# Antibody variants against a Parabacteroides DUF4248 protein

The antibody Fv reviewed here covered a helical face and an adjoining loop of a DUF4248 domain-containing protein from Parabacteroides. This surface is rich in lysine and arginine, with nonpolar side chains among them and a small acidic patch.

Target sequence: MENSFNQNRVWGWGELALQYFPNISQKSATMQLLKWVRVSDKLVDQLEASGWHPRKKFLTPRQKDYIVHHLGEP

Starting design: VH: QVQLVQSGAEVKKPGASVKVSCKASGYDFSKYDMHWVRQAPGQGLEWMGYIDSEDDKAKYAQNFQDRVTMTRDTSISTAYMELSRLRSDDTAVYYCARGDDDTDTGALDYWGQGTTVTVSS VL: DIVMSQSPSSLSASVGDRVTITCKSSQSDDDSNPGNVFIAWYQQKPGKSPKLLIYWIRNRDSGVPDRFSGSGSGTDFTLTISSLQPEDFATYYCQQGGGTFTFGQGTKLEIK

Modelled complex:
């Protein structure tokens, strides 16, 4: 069983997006994850308070955890 | 530093074609979409289409679909837009503008200086 | 295709004023209203290329002063300049992206 999205490390935005949307291109997955995140003002506020912005290519472990907690595990 | 430098002004007759170039520097050209936007004198911005960096395929606005071709040559970091069957209402400033890479926010963050195309009989 | 309708088309204001520009996306004739999250705002001065101000509804581009802010949801979006400065005299455009790309028709901001 693969459980790589739980690793306590830096994540690529595209890398995480492909966990949620594995059957489309990385660019499409990236866009879809941005759509999902944007609809939650609470999540966006949490992410931005921790130093994230939508053009960051990488997520800290904490930022990845915020996303997974709000959206559920992929 | 990201720069987009466009070819010089063109004067054309109705029925001709024009090909505008946009040379990029300061970033990995192959990773980013390139858009083309025009602006007729005294008018607003009109999106024409783009080349998708992921598959090198162009997508065009419906009203340009049958007259425009967008290409790029990554070996010289240059994008091209060719508009055929010109008519007087194609007189405009034509801009190239950089889109996003893998964190696509739908925004155009760097713009060329513009290329004036004048179509007159 | 989505249409982006800006209002007002032009506006005169004084230095120090709070200025608000509104952009509405059209709805398709079908039953869906998918929500538009890829909204940007641009500033264009005479004879110059447009400059990105705001992306993703409310995020300022690098180097954009905090007097510029974006807001909105659904089909209604707003650019606000909280205290107008002389250098803000320009035309402003909203833009929808993220698939197809559409600009509003522009709002010309003049200083009284």
């Amino acid at each position: 069983m693969e459980n790589s999205f739980n690793q306590n490390r830096v994540w690529g935005w595209g890398e995480l997006a492909l966990q949620y949307f594995p059957n489309i291109s990385q660019k499409s997955a990236t866009m879809q994850l941005l759509k999902w995140v944007r609809v939650s003002d609470k999540l966006v506020d949490q992410l931005e308070a921790s130093g994230w912005h939508p053009r960051k290519k990488f997520l800290t472990p904490r930022q990845k955890d915020y996303i997974v907690h709000h959206l559920g595990e992929p | 530093q990201v720069q987009l430098v466009q070819s010089g002004a063109e004067v054309k007759k109705p029925g001709a074609s024009v090909k505008v170039s946009c040379k990029a520097s300061g970033y990995d050209f192959s990773k980013y979409d390139m858009h083309w936007v025009r602006q007729a004198p005294g008018q607003g911005l009109e999106w024409m289409g783009y080349i998708d960096s992921e598959d090198d395929k162009a997508k065009y606005a419906q009203n340009f679909q049958d007259r425009v071709t967008m290409t790029r040559d990554t070996s010289i970091s240059t994008a091209y837009m060719e508009l055929s069957r010109l008519r007087s209402d194609d007189t405009a400033v034509y801009y190239c503008a950089r889109g996003d890479d893998d964190t696509d926010t739908g925004a155009l963050d760097y713009w060329g200086q513009g290329t004036t195309v004048t179509v007159s009989s | 295709d989505i249409v982006m309708s800006q209002s007002p088309s032009s506006l005169s204001a004084s230095v120090g004023d709070r200025v608000t520009i509104t952009c509405k996306s059209s709805q398709s004739d079908d039953d869906s209203n998918p929500g538009n999250v890829f909204i940007a705002w641009y500033q264009q001065k005479p004879g110059k290329s447009p400059k990105l101000l705001i992306y993703w509804i409310r995020n300022r581009d690098s180097g954009v002063p905090d007097r510029f802010s974006g807001s909105g949801s659904g089909t209604d979006f707003t650019l606000t300049i909280s205290s107008l400065q002389p250098e803000d005299f320009a035309t402003y455009y909203c833009q929808q992206g993220g698939g197809t790309f559409t600009f509003g028709q522009g709002t010309k901001l003049e200083i009284k």

Nothing was tested at the bench: all structures and effects on binding were a model's predictions. H: and L: mark the binder's heavy and light chains, each numbered sequentially, and target residues have no prefix. Each swap was made on the working design, the best variant up to that point.

## 1. L:N59Y

With L:N59Y in CDR-L2, the model judged the antibody less likely to bind than the starting design, and the swap was dropped. The asparagine had hydrogen-bonded to E48 and rested against P54. Tyrosine could not be placed reliably, perhaps because its ring was too bulky there.

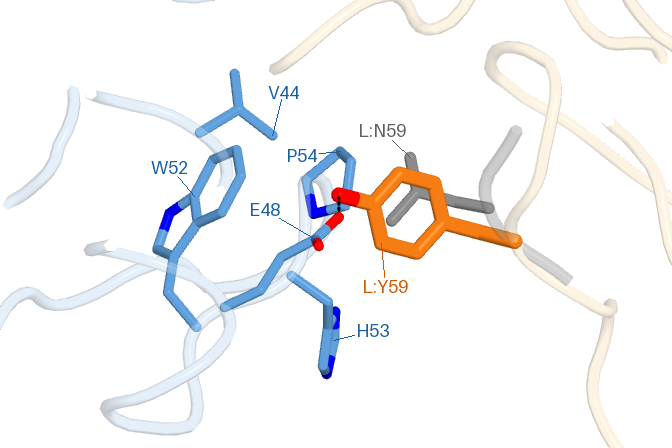
L:N59Y near V44, E48, W52, H53 and P54, with the old side chain gray, the new one orange and target residues blue. These views use one predicted model apiece and draw its polar contacts as dashes; the text counts only contacts that most of the models share.

## 2. L:V37Y

The CDR-L1 swap L:V37Y made predicted binding far less likely and was discarded. Valine had nestled against K35 and R38, whose long side chains offer nonpolar surface below their charged tips. The variant's placement was uncertain, suggesting too little room for tyrosine.

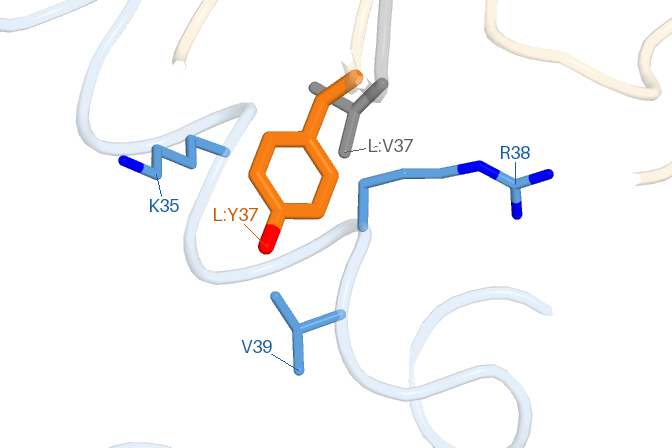
L:V37Y beside target residues K35, R38 and V39.

## 3. L:D61Y

L:D61Y, in CDR-L2, was far less likely to bind by the model, so aspartate stayed. It had formed a salt bridge with R55, which neutral tyrosine cannot reproduce. No dependable binding geometry emerged, plausibly because that charge pair was gone.

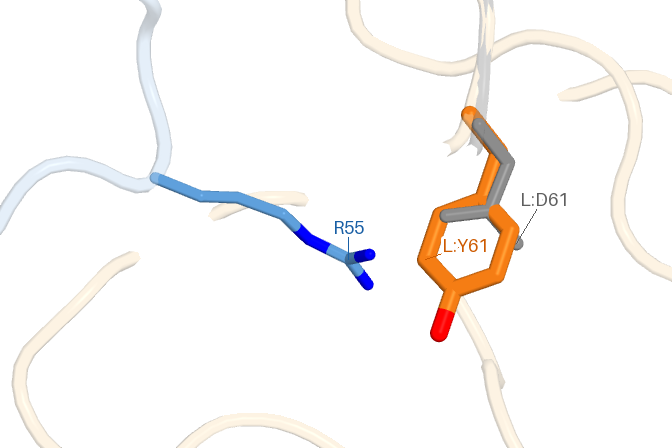
L:D61Y and target R55, with the variant superimposed on the working design's pose.

## 4. L:N59V

L:N59V left the modelled likelihood of binding about the same, and the working design kept asparagine. Valine gave up the E48 hydrogen bond and the P54 contact, only grazing E48 and H53, while framework residue L:Y55 gained a hydrogen bond to H53. The bond to E48 thus seemed dispensable, making size the likelier problem with tyrosine at this position.

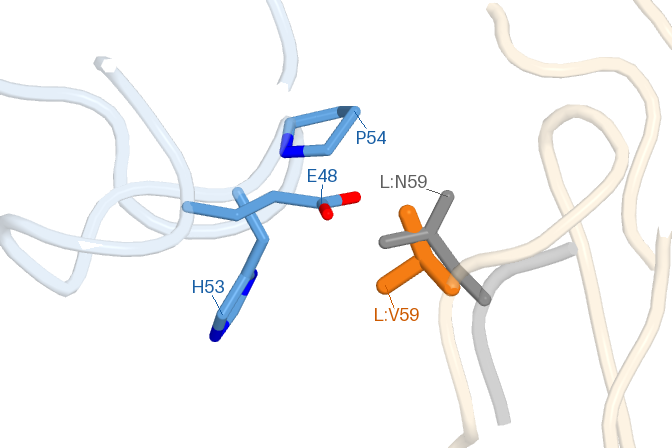
L:N59V with target residues E48, H53 and P54.

## 5. H:D52P

The model rated H:D52P, in CDR-H2, far less likely to bind, and it was set aside. The aspartate had joined H:D33 in forming salt bridges with K27. Proline removed that charge and may also have distorted the loop; without a trustworthy pose, the two effects could not be separated.

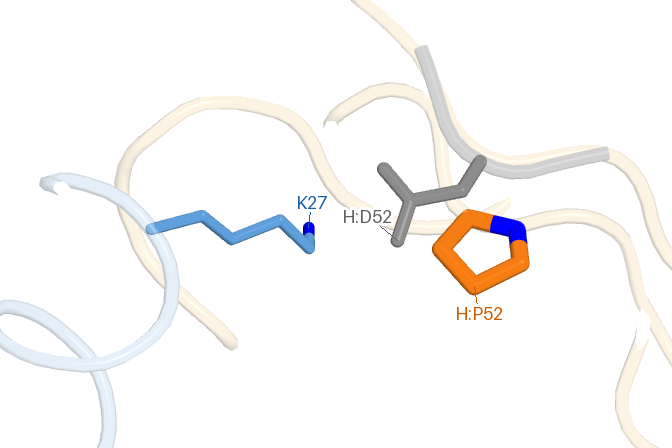
H:D52P next to target K27.

## 6. L:V37I

Binding became far less likely in the model with L:V37I, so valine was retained. Isoleucine is only one carbon larger, yet the packing against K35 and R38 gave way to an unresolved arrangement. This pointed to a tight size limit.

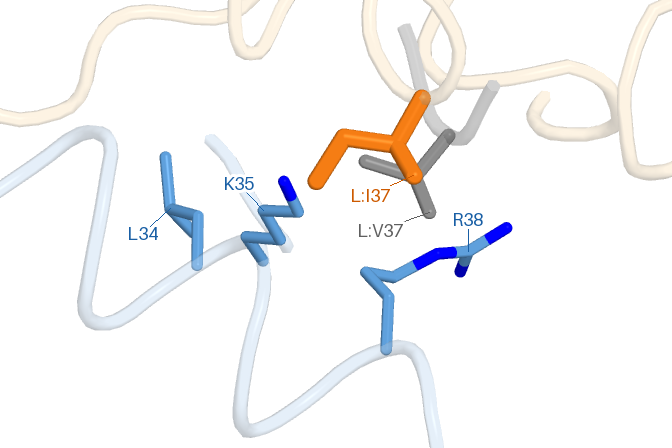
L:V37I among target residues L34, K35 and R38.

## 7. L:G98D

L:G98D in CDR-L3 was predicted to be more likely to bind and entered the working design. Glycine had only brushed M31, whereas aspartate formed a salt bridge with K35. The gain probably came from giving that lysine an oppositely charged partner.

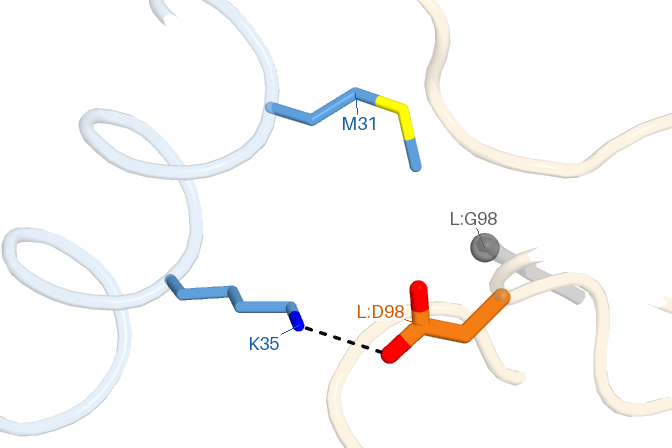
L:G98D with target residues M31 and K35.

## 8. L:R58L

Compared with the working design, now carrying L:G98D, the CDR-L2 variant L:R58L was far less likely to bind by the model and was rejected. Arginine had bridged to both D45 and E48, though it sat near the positive R38. Leucine yielded no reliable pose, suggesting that those salt bridges outweighed any repulsion.

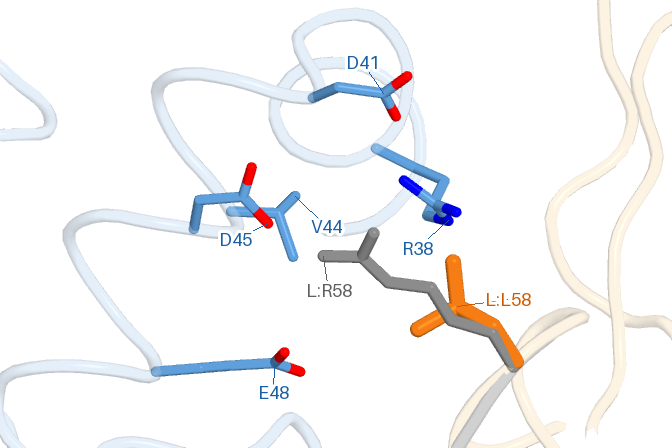
L:R58L overlaid on the working design's pose, with target residues R38, D41, V44, D45 and E48.

## 9. H:T103Y

In CDR-H3, H:T103Y made modelled binding far less likely and was not kept. Threonine had lain against W13 and R55, while tyrosine's contacts could not be established. A large ring may have crowded the place where this loop met the target.

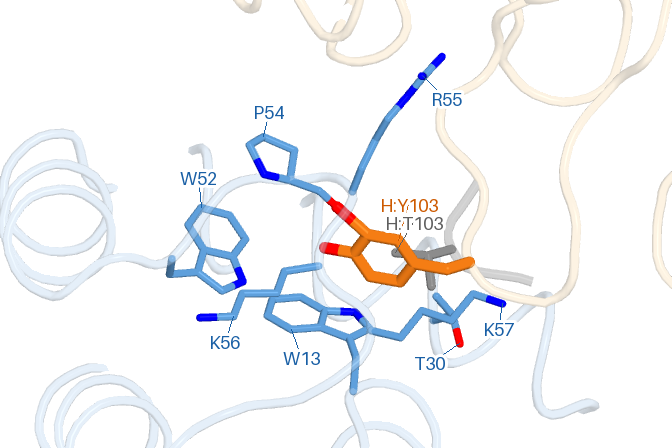
H:T103Y with nearby target residues, including W13, T30, R55 and K57.

## 10. L:V37F

L:V37F was computed to be far less likely to bind, and valine again remained. No convincing arrangement replaced its contacts with K35 and R38. Phenylalanine lacks tyrosine's hydroxyl, so added bulk was the simplest explanation shared by these two rings and isoleucine.

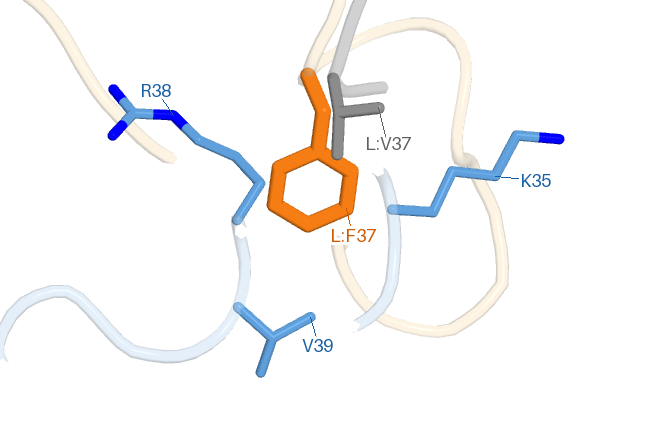
L:V37F alongside target residues K35, R38 and V39.

## 11. L:D31P

The model found L:D31P, in CDR-L1, more likely to bind, and it joined L:G98D in the working design. Neither aspartate nor proline touched the target consistently, so contacts did not explain the result. Proline may have stiffened the loop in a useful shape, or removing a charge may have eased repulsion among neighboring aspartates.

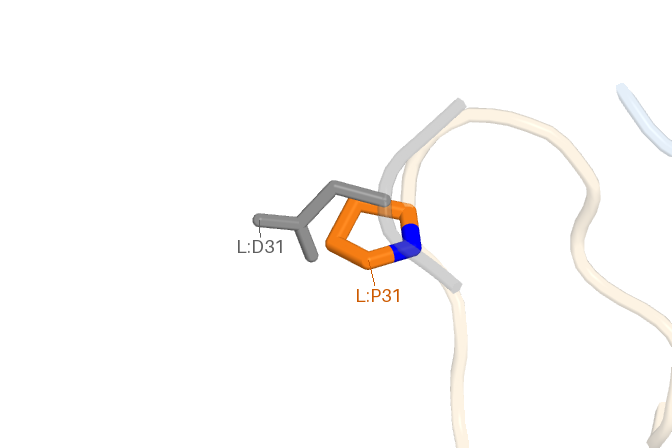
L:D31P, with no target residue near enough to show.

## 12. L:N33S

L:N33S, also in CDR-L1, left the antibody less likely to bind by the model and was dropped. Asparagine had lightly touched Q32 and K35; serine made no lasting contact, although H:D104 gained packing against K27. The longer amide side chain may have provided useful reach.

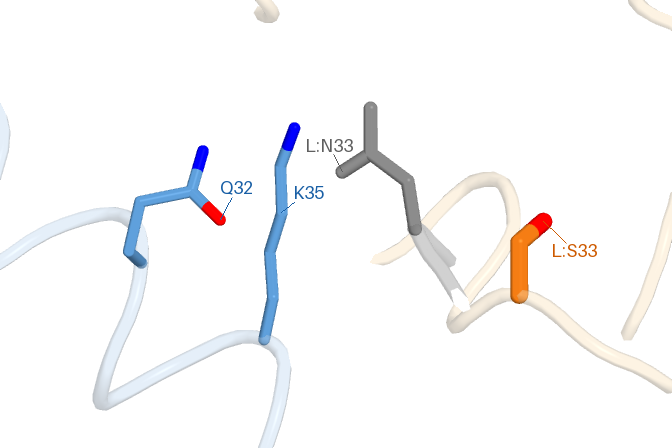
L:N33S near target residues Q32 and K35.

## 13. L:W56P

Predicted binding was far less likely after the CDR-L2 swap L:W56P, so tryptophan stayed. Its broad ring had contacted L34, R38, V44, W52 and P54, spanning the target's helices and loop. The proline variant had no well-defined pose, probably because it could not cover that surface, though backbone strain may have contributed.

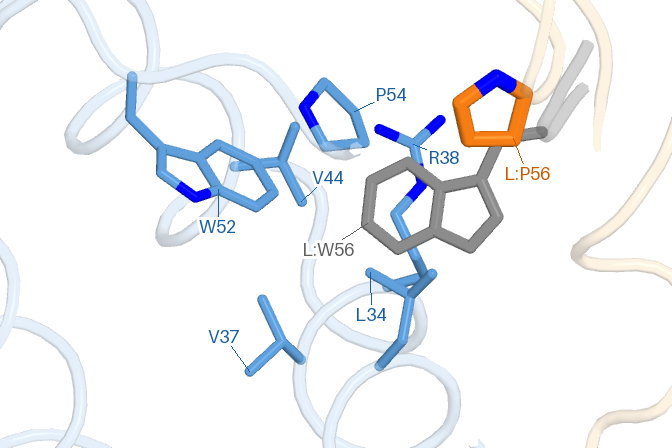
L:W56P amid target residues L34, V37, R38, V44, W52 and P54.

## 14. H:D100G

H:D100G in CDR-H3 made the antibody far more likely to bind, by the model, and was carried forward. Aspartate had formed a salt bridge with R55, whereas glycine merely skimmed K27. Elsewhere, H:E54 gained a hydrogen bond to the Q26 backbone, L:W56 gained a backbone hydrogen bond with R38, and L:P34 lost its packing against K35.

R55 still had H:D109 and L:D61 as partners, so the lost bridge may have been redundant. Glycine perhaps relieved crowding or repulsion in this very acidic loop, letting the wider interface settle.

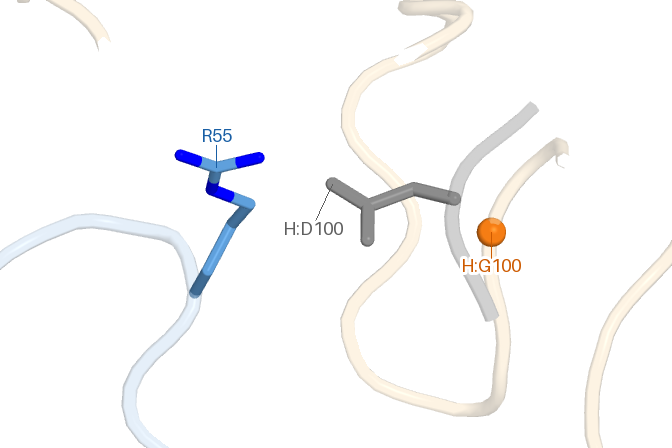
H:D100G shown with target R55.

## 15. L:P34Y

With L:P34Y in CDR-L1, the model considered binding less likely, and proline was kept. Both residues rested against V39, but the variant lost a hydrogen bond that L:N33 made to Q32 in the working design. Proline may have helped hold its neighbor in position.

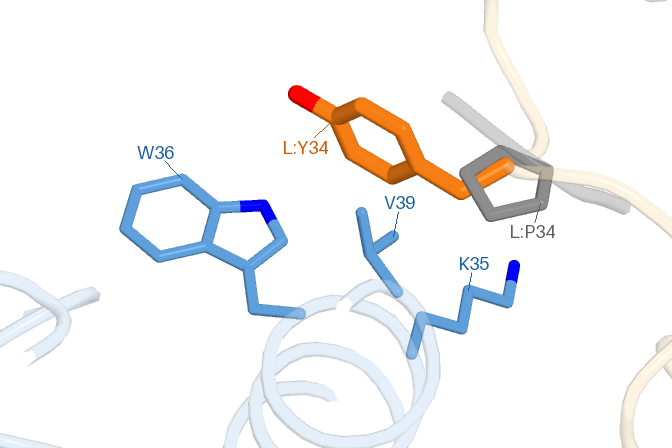
L:P34Y beside target residues K35, W36 and V39.

## The resulting design

The best design combined L:G98D/L:D31P/H:D100G. By the model, it was far more likely to bind than the start, and its interface was predicted with confidence.

Final sequence: VH: QVQLVQSGAEVKKPGASVKVSCKASGYDFSKYDMHWVRQAPGQGLEWMGYIDSEDDKAKYAQNFQDRVTMTRDTSISTAYMELSRLRSDDTAVYYCARGGDDTDTGALDYWGQGTTVTVSS VL: DIVMSQSPSSLSASVGDRVTITCKSSQSDDPSNPGNVFIAWYQQKPGKSPKLLIYWIRNRDSGVPDRFSGSGSGTDFTLTISSLQPEDFATYYCQQGDGTFTFGQGTKLEIK

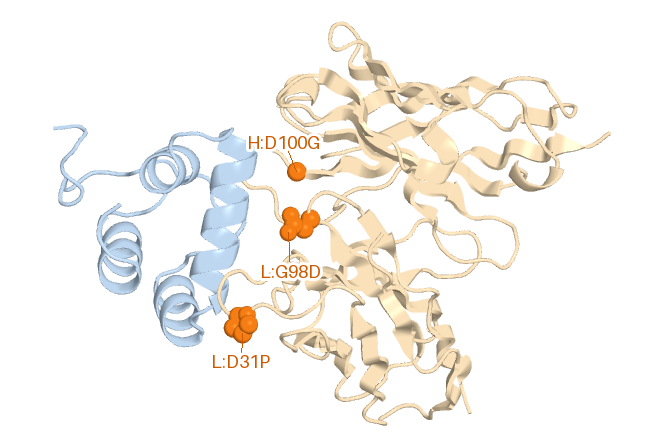
The whole final complex, with the target pale blue, the binder pale orange and side chains differing from the start as orange spheres.

## What this target wants from a binder

The predictions favored acidic side chains facing the target's basic ones: H:D52 at K27, L:D61 at R55 and L:D98 at K35. H:D101 and H:D102 paired similarly with K57, though neither was varied. The acidic patch of D45 and E48 called for the opposite charge, supplied by L:R58.

For packing, the model preferred a broad aromatic at L:W56 and compact side chains at L:V37 and H:T103. It also favored glycine at H:100, prolines at L:31 and L:34, and asparagine at L:33, possibly for loop shape and reach. L:59 accepted asparagine or valine.

The predictions argued against enlarging L:V37, putting tyrosine at L:34, L:59, L:61 or H:103, and replacing H:D52 or L:W56 with proline. Nor did they favor every salt bridge: even against this basic surface, the design ranked far better without the aspartate at H:100.